The target is the UPF0215 protein DRN14_05290 from Candidatus Thermoplasmatota, and the binder is a nanobody (VHH).

Target sequence: MAVKRHLRALGVDDAPFRRGQGECTLVGVLVRAPSYVEGFVLGRVSVDGEDATGEIARMANSRIGRVANVIMVNGVAVAGLNVVDLRGLSRLTGRPVISVSKNRPRRGLFLRALKKVPRWEERWRLIEDLETVEIDGLYVHPVGLGIEDLRKVIENFQFRGKYPEPLRIAHLLARALVMGESKG

Starting nanobody: QVQLQESGGGLVQAGGSLRLSCAASGHTFSNYAMGWFRQAPGKEREFVGAIRRSDGGTSYADSVKDRFTISRDNAKNTVYLEMNNLKPEDTAVYYCAALLFGYINLSIEERYNYWGQGTQVTVSS

Predicted complex (target, then binder):
């Protein structure tokens, strides 16, 4: 019996961390559309560091992550100001990358915060010219996808709400790993 | 929903040539990378080669490099596998598969979203 294979995404989010902690856990959740969890992969990055792109690429190229068709990241930075090079991530993994935010980007506030960390100009260059596409009240930065494909991908991973399931589940798991339970 | 149908399999003598076709229906063919896989009796399915959604990039398994060529005809929604200098070890069921959003390392079988039912190729000595 031939089994129909559905679209898969790796959703990546960071876990809560304390001030001064230095290191932050990343969670990757492999989801078969719309919401079936197929596995998890963890990562570690420096808070406000510059290693998020490389670590997410490692997670996406792991045994669990390598089967994903698309990589989704919660926002353009993880672990504070550890900016994700979305184009670089797409090159390193050979897959489209989608950054998703629930809120309209506040670029001025982000830039002011960024100026407080080393190499802020290089970090800003990674995000300053990203296009933002509004879909279903979400603010999305796609790399390696045209608009029609982007809409289909987002829609395929919506289950009970508009926020993509890979990112919703990654958020829940990331909180549970640190707090002992998630807020539903 | 993509449906894929392989054709062109059969019996051929060692050293001979054969051309497999894979017709796609239900979707715009040009949006997919297309791959060929094969499974010999008693063995796991293995990568043969693939062609990117643009008409440029191909990659091949080492065992078939320089003997097999993949091409695509977007007007006919068809991908081809031209097999030359065939050997008995090429005997297998050959599968066509379609991959959304693949740019690098097209050999990862688990990424492929749609599969044909396969066509038998038998190479006699």

Numbering runs sequentially along each chain, not by an antibody scheme. The site on the target comprises H6–R8, the R66–N69 loop, the G94–P96 and G144–G146 loops, and nearby helical residues including E148, D149, K152, V153 and N156. All structures here are computational predictions, and every effect is an estimate from the modelled interface rather than a measurement. Each variant is compared with its parent sequence, the best design up to that point, and mutated positions always belong to the binder.

On computed evidence, G102W+E110V+N113S seems to hurt binding severely. In these CDR3 positions, G102 grazes target G94, E110 rests against target V67, and N113 hydrogen bonds to target N69 and the R5 backbone. The variant has no reliable binding mode, so the loss cannot be traced to one mutation.

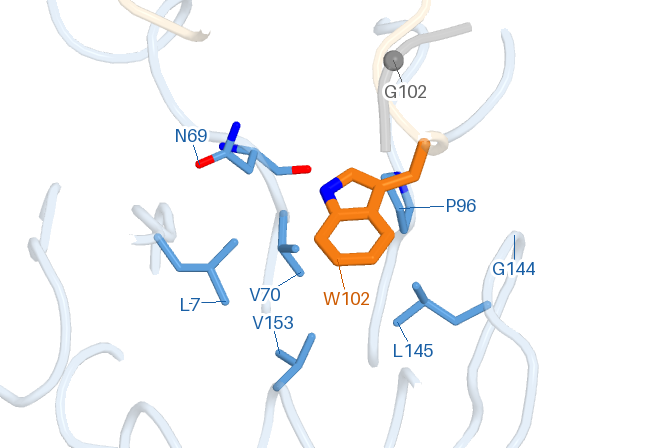
G102W overlaid on the parent pose near target L7, P96 and L145, with the old side chain gray, the new one orange and target residues blue. Throughout, dashed lines are the polar contacts of just the one model drawn; the discussion ignores those that don't recur across predictions.

The sequence containing R111F is predicted to bind far more loosely. In CDR3, R111 lies against target V67 and R95, donates a hydrogen bond to the target R66 backbone, and bonds to target N69 through its own backbone. Phenylalanine offers bulk but no side-chain donor, which may explain why the complex becomes uncertain.

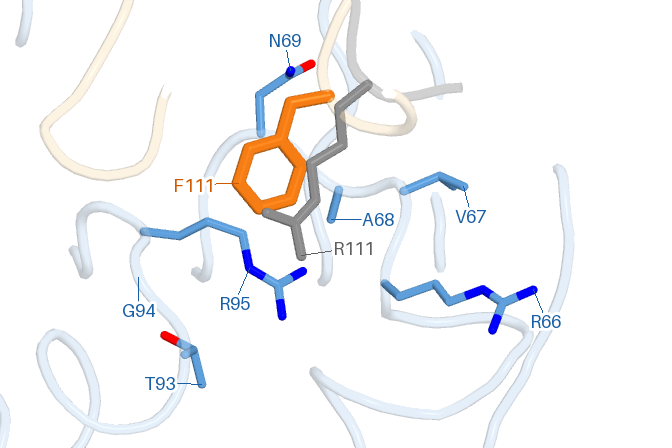
R111F beside target R66, V67, N69 and R95.

Swapping in R111N is expected to leave a much weaker binder, again without a dependable pose. Asparagine can donate hydrogen bonds but is probably too short to lie along target V67 and reach the R66 backbone.

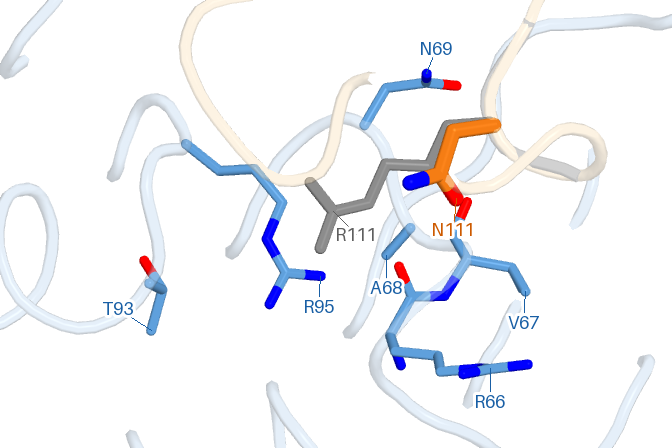
R111N overlaid on the parent pose near target R66, V67 and R95.

T28R+S30R+Y103L may render the binder more potent, according to the prediction. In CDR3, L103 keeps the tyrosine's backbone hydrogen bond with target G94 and its contact with G94 and R95, but gives up contact with target P96 and a hydrogen bond to the G144 backbone. In CDR1, neither old residue engages the target consistently, nor does R30, while R28 sits near the like charge of target K152. These contacts do not explain the gain. All three mutations enter the parent sequence.

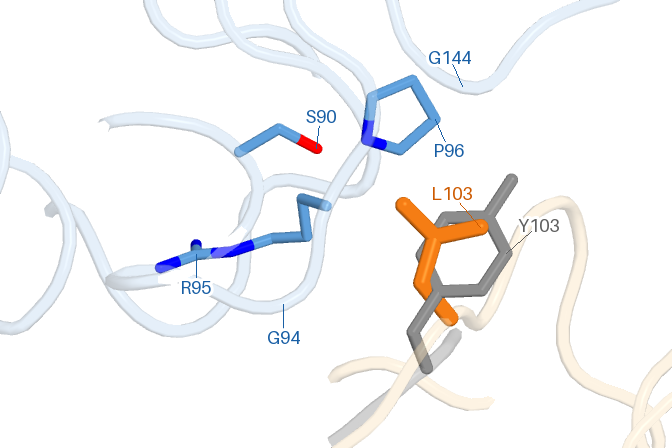
Y103L beside target G94, R95, P96 and G144.

F29Y+Y114W appears beneficial to predicted binding. F29 has no stable contact, whereas Y29 lies against target D149 and K152 and hydrogen bonds to target N156, a role suited to a ring bearing a hydroxyl. In CDR3, Y114 only brushes target V3, while W114 rests on target R5. The CDR1 neighbors also engage: R30 forms a salt bridge with target E148, and the R28 and R30 backbones bond to target K152 and D149, respectively. CDR1 thus seems to settle onto this helix, although neither mutation is tested alone. Both are carried forward.

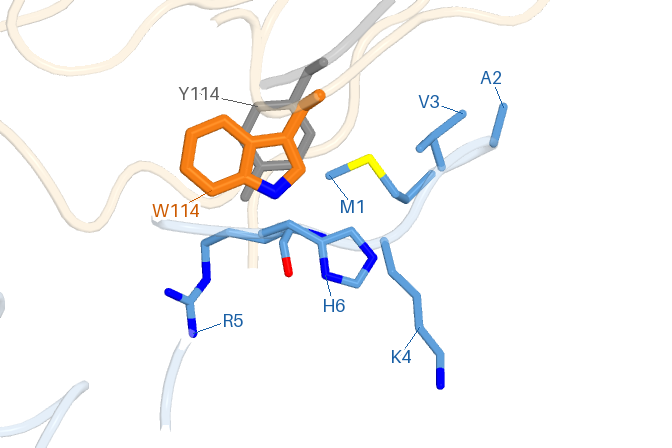
Y114W beside target V3, K4, R5 and H6.

In the model, S107D seems binding-neutral. Neither residue at this CDR3 position makes lasting contact with the target. Elsewhere, binder F101 gains contact with target N69, while binder L103 loses target P96 and binder E110 loses its salt bridge with target R66. The parent sequence keeps serine.

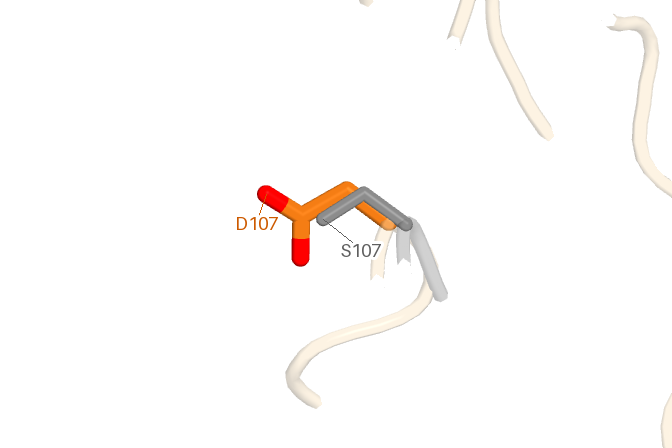
S107D, with no target residue close enough to be drawn.

The sequence containing Y29T+I104T+N113S is computed to bind far more loosely, and its placement is unreliable. The mutations remove the Y29 ring from the target helix, add polarity where CDR3 residue I104 touches target G94, and shorten N113, which bonds to target N69 and the H6 backbone. Any of these could contribute.

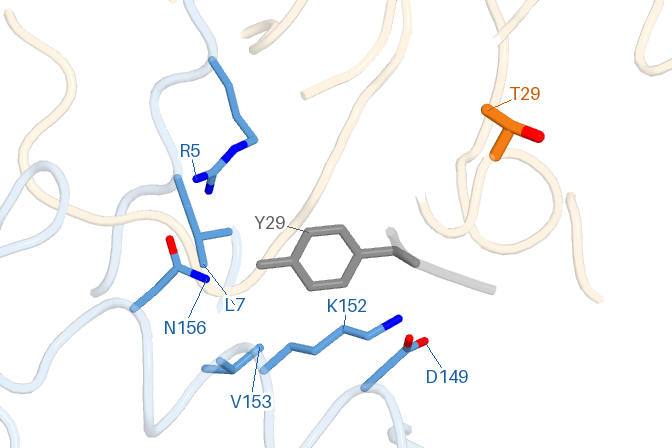
Y29T overlaid on the parent pose near target D149, K152 and N156.

Swapping in R30H+E110W+W114M is predicted to leave a much weaker binder with no well-defined pose. In the parent, R30 pairs with target E148, E110 pairs with target R66, and W114 lies on target R5. Largely neutral histidine and uncharged tryptophan are poor substitutes in salt bridges, a plausible cause, though the effects are not separable.

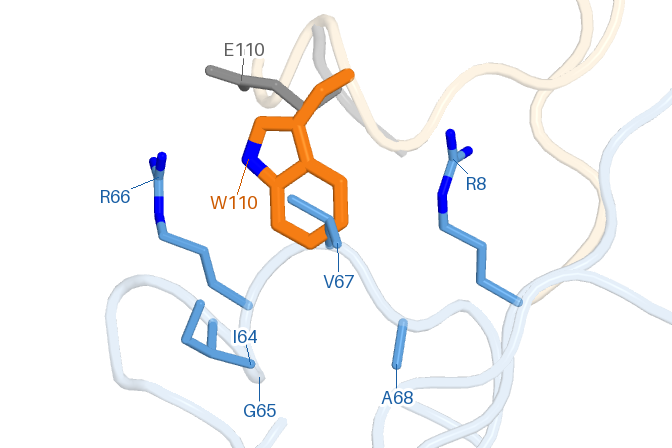
E110W overlaid on the parent pose near target R8, R66 and V67.

R28T+L100Y+N113K may make the binder far less potent, as modelled. Originally, the R28 backbone bonds to target K152, CDR3 residue L100 touches target L7, and N113 bonds to target H6 and N69. The larger tyrosine and lysine may fit poorly here, but no trustworthy pose is available to confirm this.

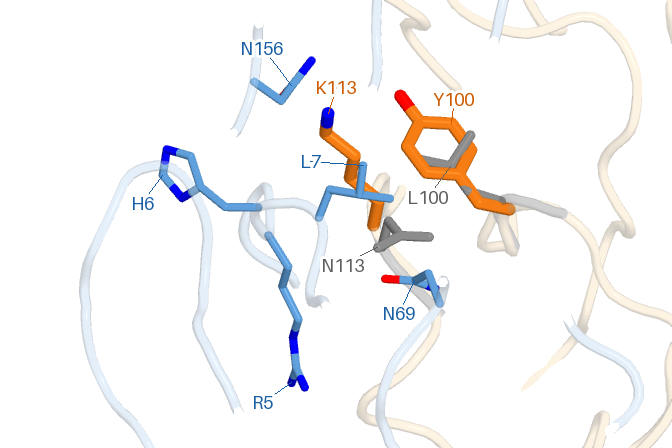
N113K and L100Y near target H6, L7 and N69.

R28E+R111D appears strongly detrimental to predicted binding, and the docking becomes uncertain. Both acids might seem to complement nearby target charges, K152 for position 28 and R95 for position 111. However, aspartate lacks the reach and donor groups that R111 uses at the target R66 backbone, which could suffice to explain the loss.

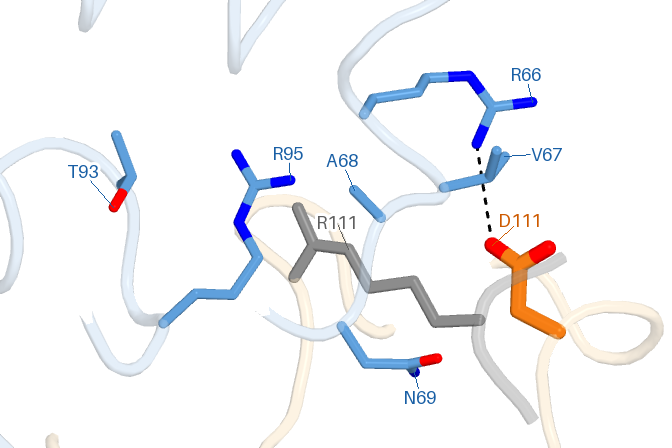
R111D beside target R66, V67 and R95.

By the calculation, Y29G+L100R seems to hurt binding greatly. R100 retains contact with target L7 and gains a salt bridge with target D149, but also approaches the positive target K152. G29 loses the tyrosine's contacts, and the bonds from binder R28 and R30 to the helix disappear. New contacts from binder L4 to target A2 and binder E110 to target R8 apparently do not offset the release of CDR1.

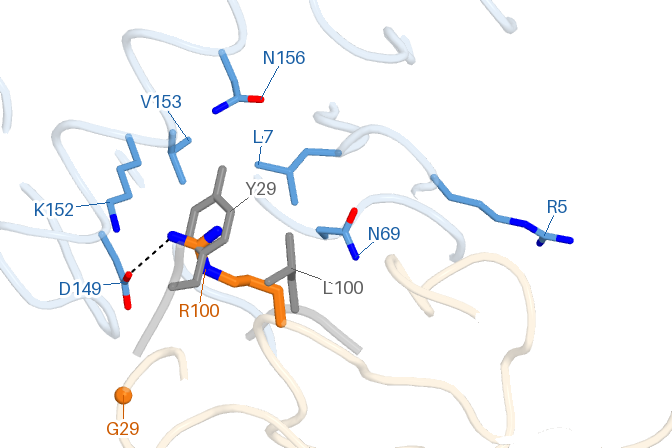
L100R and Y29G near target L7, D149, K152 and N156.

The sequence containing F101D+I104V is expected to bind much more loosely. In CDR3, F101 occupies a mostly nonpolar patch formed by target L7, V70, P96, L145, D149 and V153, whereas D101 only skims P96. V104 still touches target G94 and adds a backbone hydrogen bond to it, but the pose shifts and binder L100, L103 and E110 lose contacts. Placing a small acid in a hydrophobic patch, beside target D149, is the likelier cause.

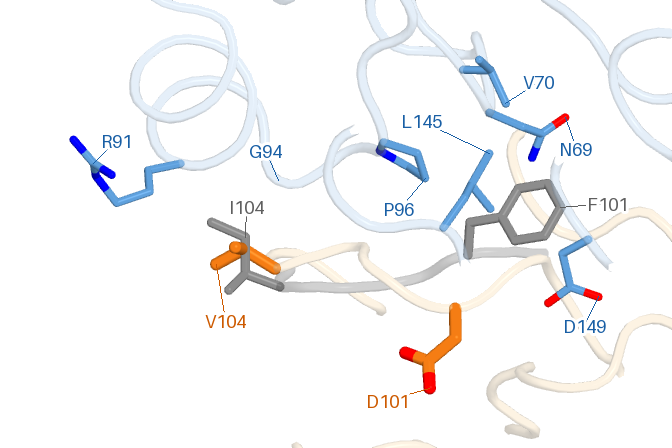
F101D and I104V near target V70, G94, P96 and L145.

Swapping in R28E+R30K+N113D is predicted to leave a far weaker binder whose position cannot be established. K30 preserves the charge that pairs with target E148, but E28 reverses a charge beside the helix, and D113 loses the amide donor that probably serves the target H6 backbone. Every variant so far that alters N113 fares badly, though always alongside other mutations.

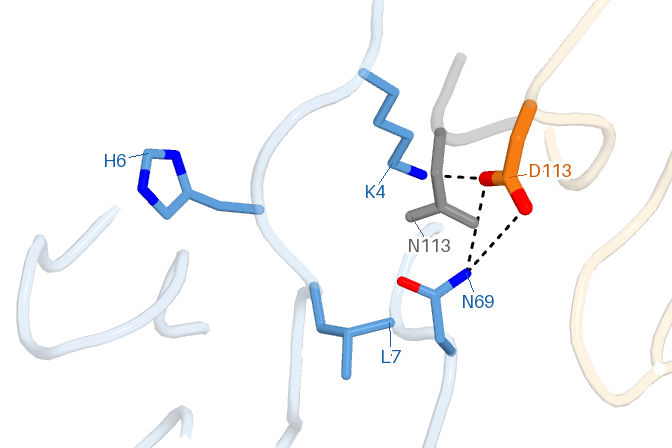
N113D beside target K4, H6, L7 and N69.

Y29E+N31D+E110T may render the binder much less potent in the prediction. E29 loses the tyrosine's hold on the helix, D31 loses the backbone bond from N31 to target D149, and binder R28 and R30 lose their bonds as well. T110 still touches target V67 but has no salt bridge with R66. Repulsion between the new CDR1 acids and target E148 and D149 is a reasonable inference.

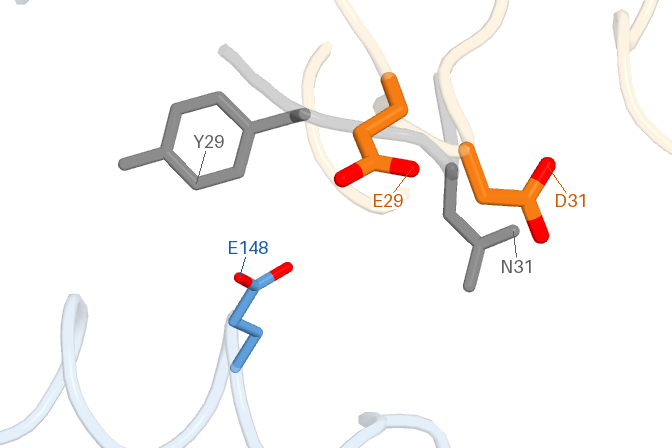
Y29E and N31D near target E148, with the old binder overlaid on the new pose.

R111E appears highly detrimental to modelled binding and yields no credible pose. Glutamate is longer than aspartate but likewise cannot donate to a backbone carbonyl. Arginine's hydrogen bonding and packing seem to matter more than its unfavorable proximity to target R95.

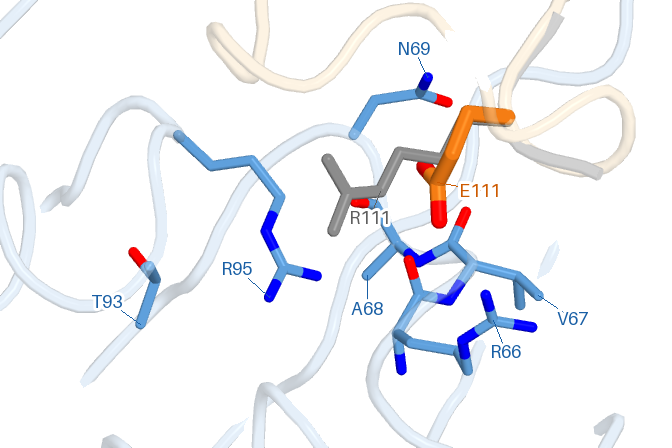
R111E overlaid on the parent pose near target R66, V67 and R95.

On computed evidence, I104G seems to help binding. The isoleucine's packing against target G94 gives way to a backbone-to-backbone hydrogen bond with that residue. Binder L103 moves from target G94 to G144, and binder L100 gains contact with target N69. Removing the branched side chain may let CDR3 settle more favorably; V104 forms the same bond, but its effect is obscured by F101D. I104G joins the parent sequence.

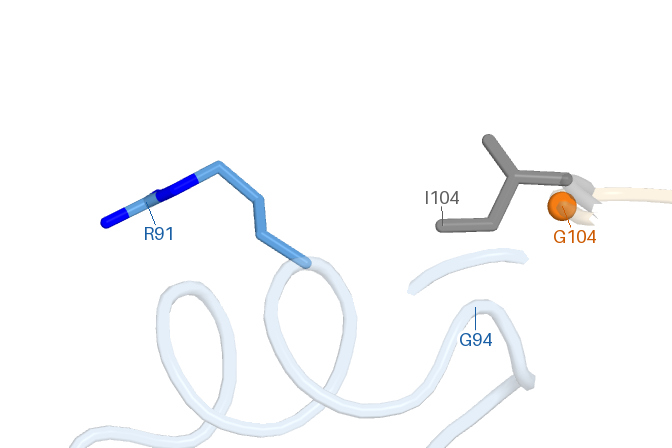
I104G beside target R91 and G94.

The sequence containing R111H is predicted to bind far more loosely, with an unresolved binding mode. Histidine has a donor but, like asparagine, probably cannot reach past target V67 to the R66 backbone.

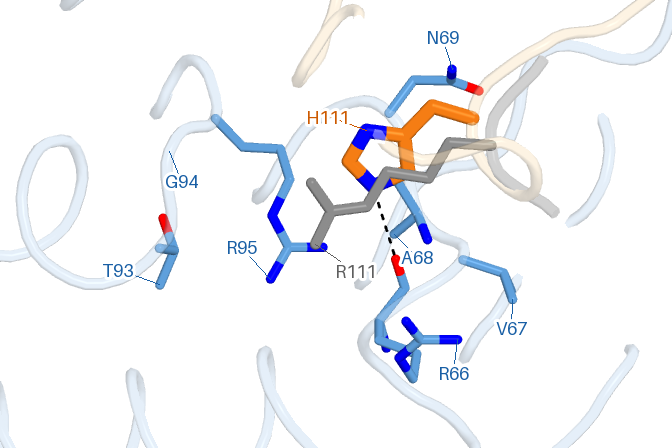
R111H beside target R66, V67, N69 and R95.

Swapping in F101M is expected to leave a much weaker binder. Methionine keeps contact with target P96 and L145 but loses L7, D149 and V153, and the bond from binder G104 to target G94 disappears. Binder W114 and Q117 pick up contacts at the target's N-terminus, with no net benefit. Hydrophobicity alone seems insufficient, as the patch appears to need the ring's breadth.

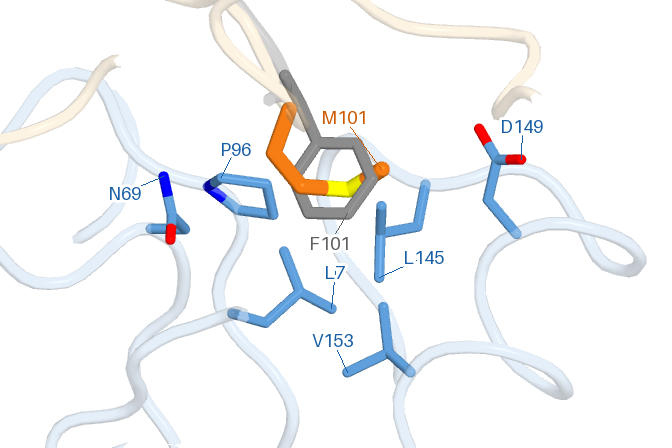
F101M among target L7, P96, L145, D149 and V153.

The best design carries T28R+F29Y+S30R+Y103L+I104G+Y114W. It is predicted to bind far better than the starting nanobody, through an interface modelled with confidence.

Final sequence: QVQLQESGGGLVQAGGSLRLSCAASGHRYRNYAMGWFRQAPGKEREFVGAIRRSDGGTSYADSVKDRFTISRDNAKNTVYLEMNNLKPEDTAVYYCAALLFGLGNLSIEERYNWWGQGTQVTVSS

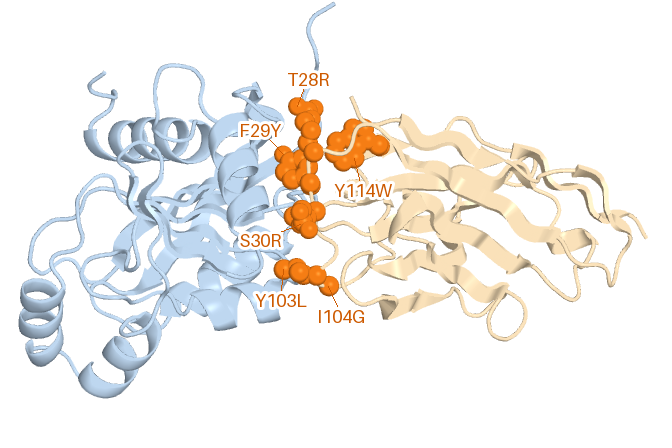
The final complex, with the target pale blue, the binder pale orange and side chains that differ from the start as orange spheres.

For this target, the predictions most clearly favor two CDR3 anchors on the binder: phenylalanine at 101, spanning the patch around target L7, P96, L145 and V153, and arginine at 111, reaching the target R66 backbone. They also favor glycine at 104 for a backbone contact with target G94, and accommodate leucine at 103. On less direct evidence from combined mutations, they favor an acid at 110 facing target R66, asparagine at 113 bonding to target H6 and N69, and a CDR1 that grips the target helix, with Y29 reaching N156, R30 pairing with E148 and N31 bonding to D149. They disfavor every tested replacement of F101 or R111, and variants that remove the Y29 ring or add acids to CDR1, even where a new charge looks complementary.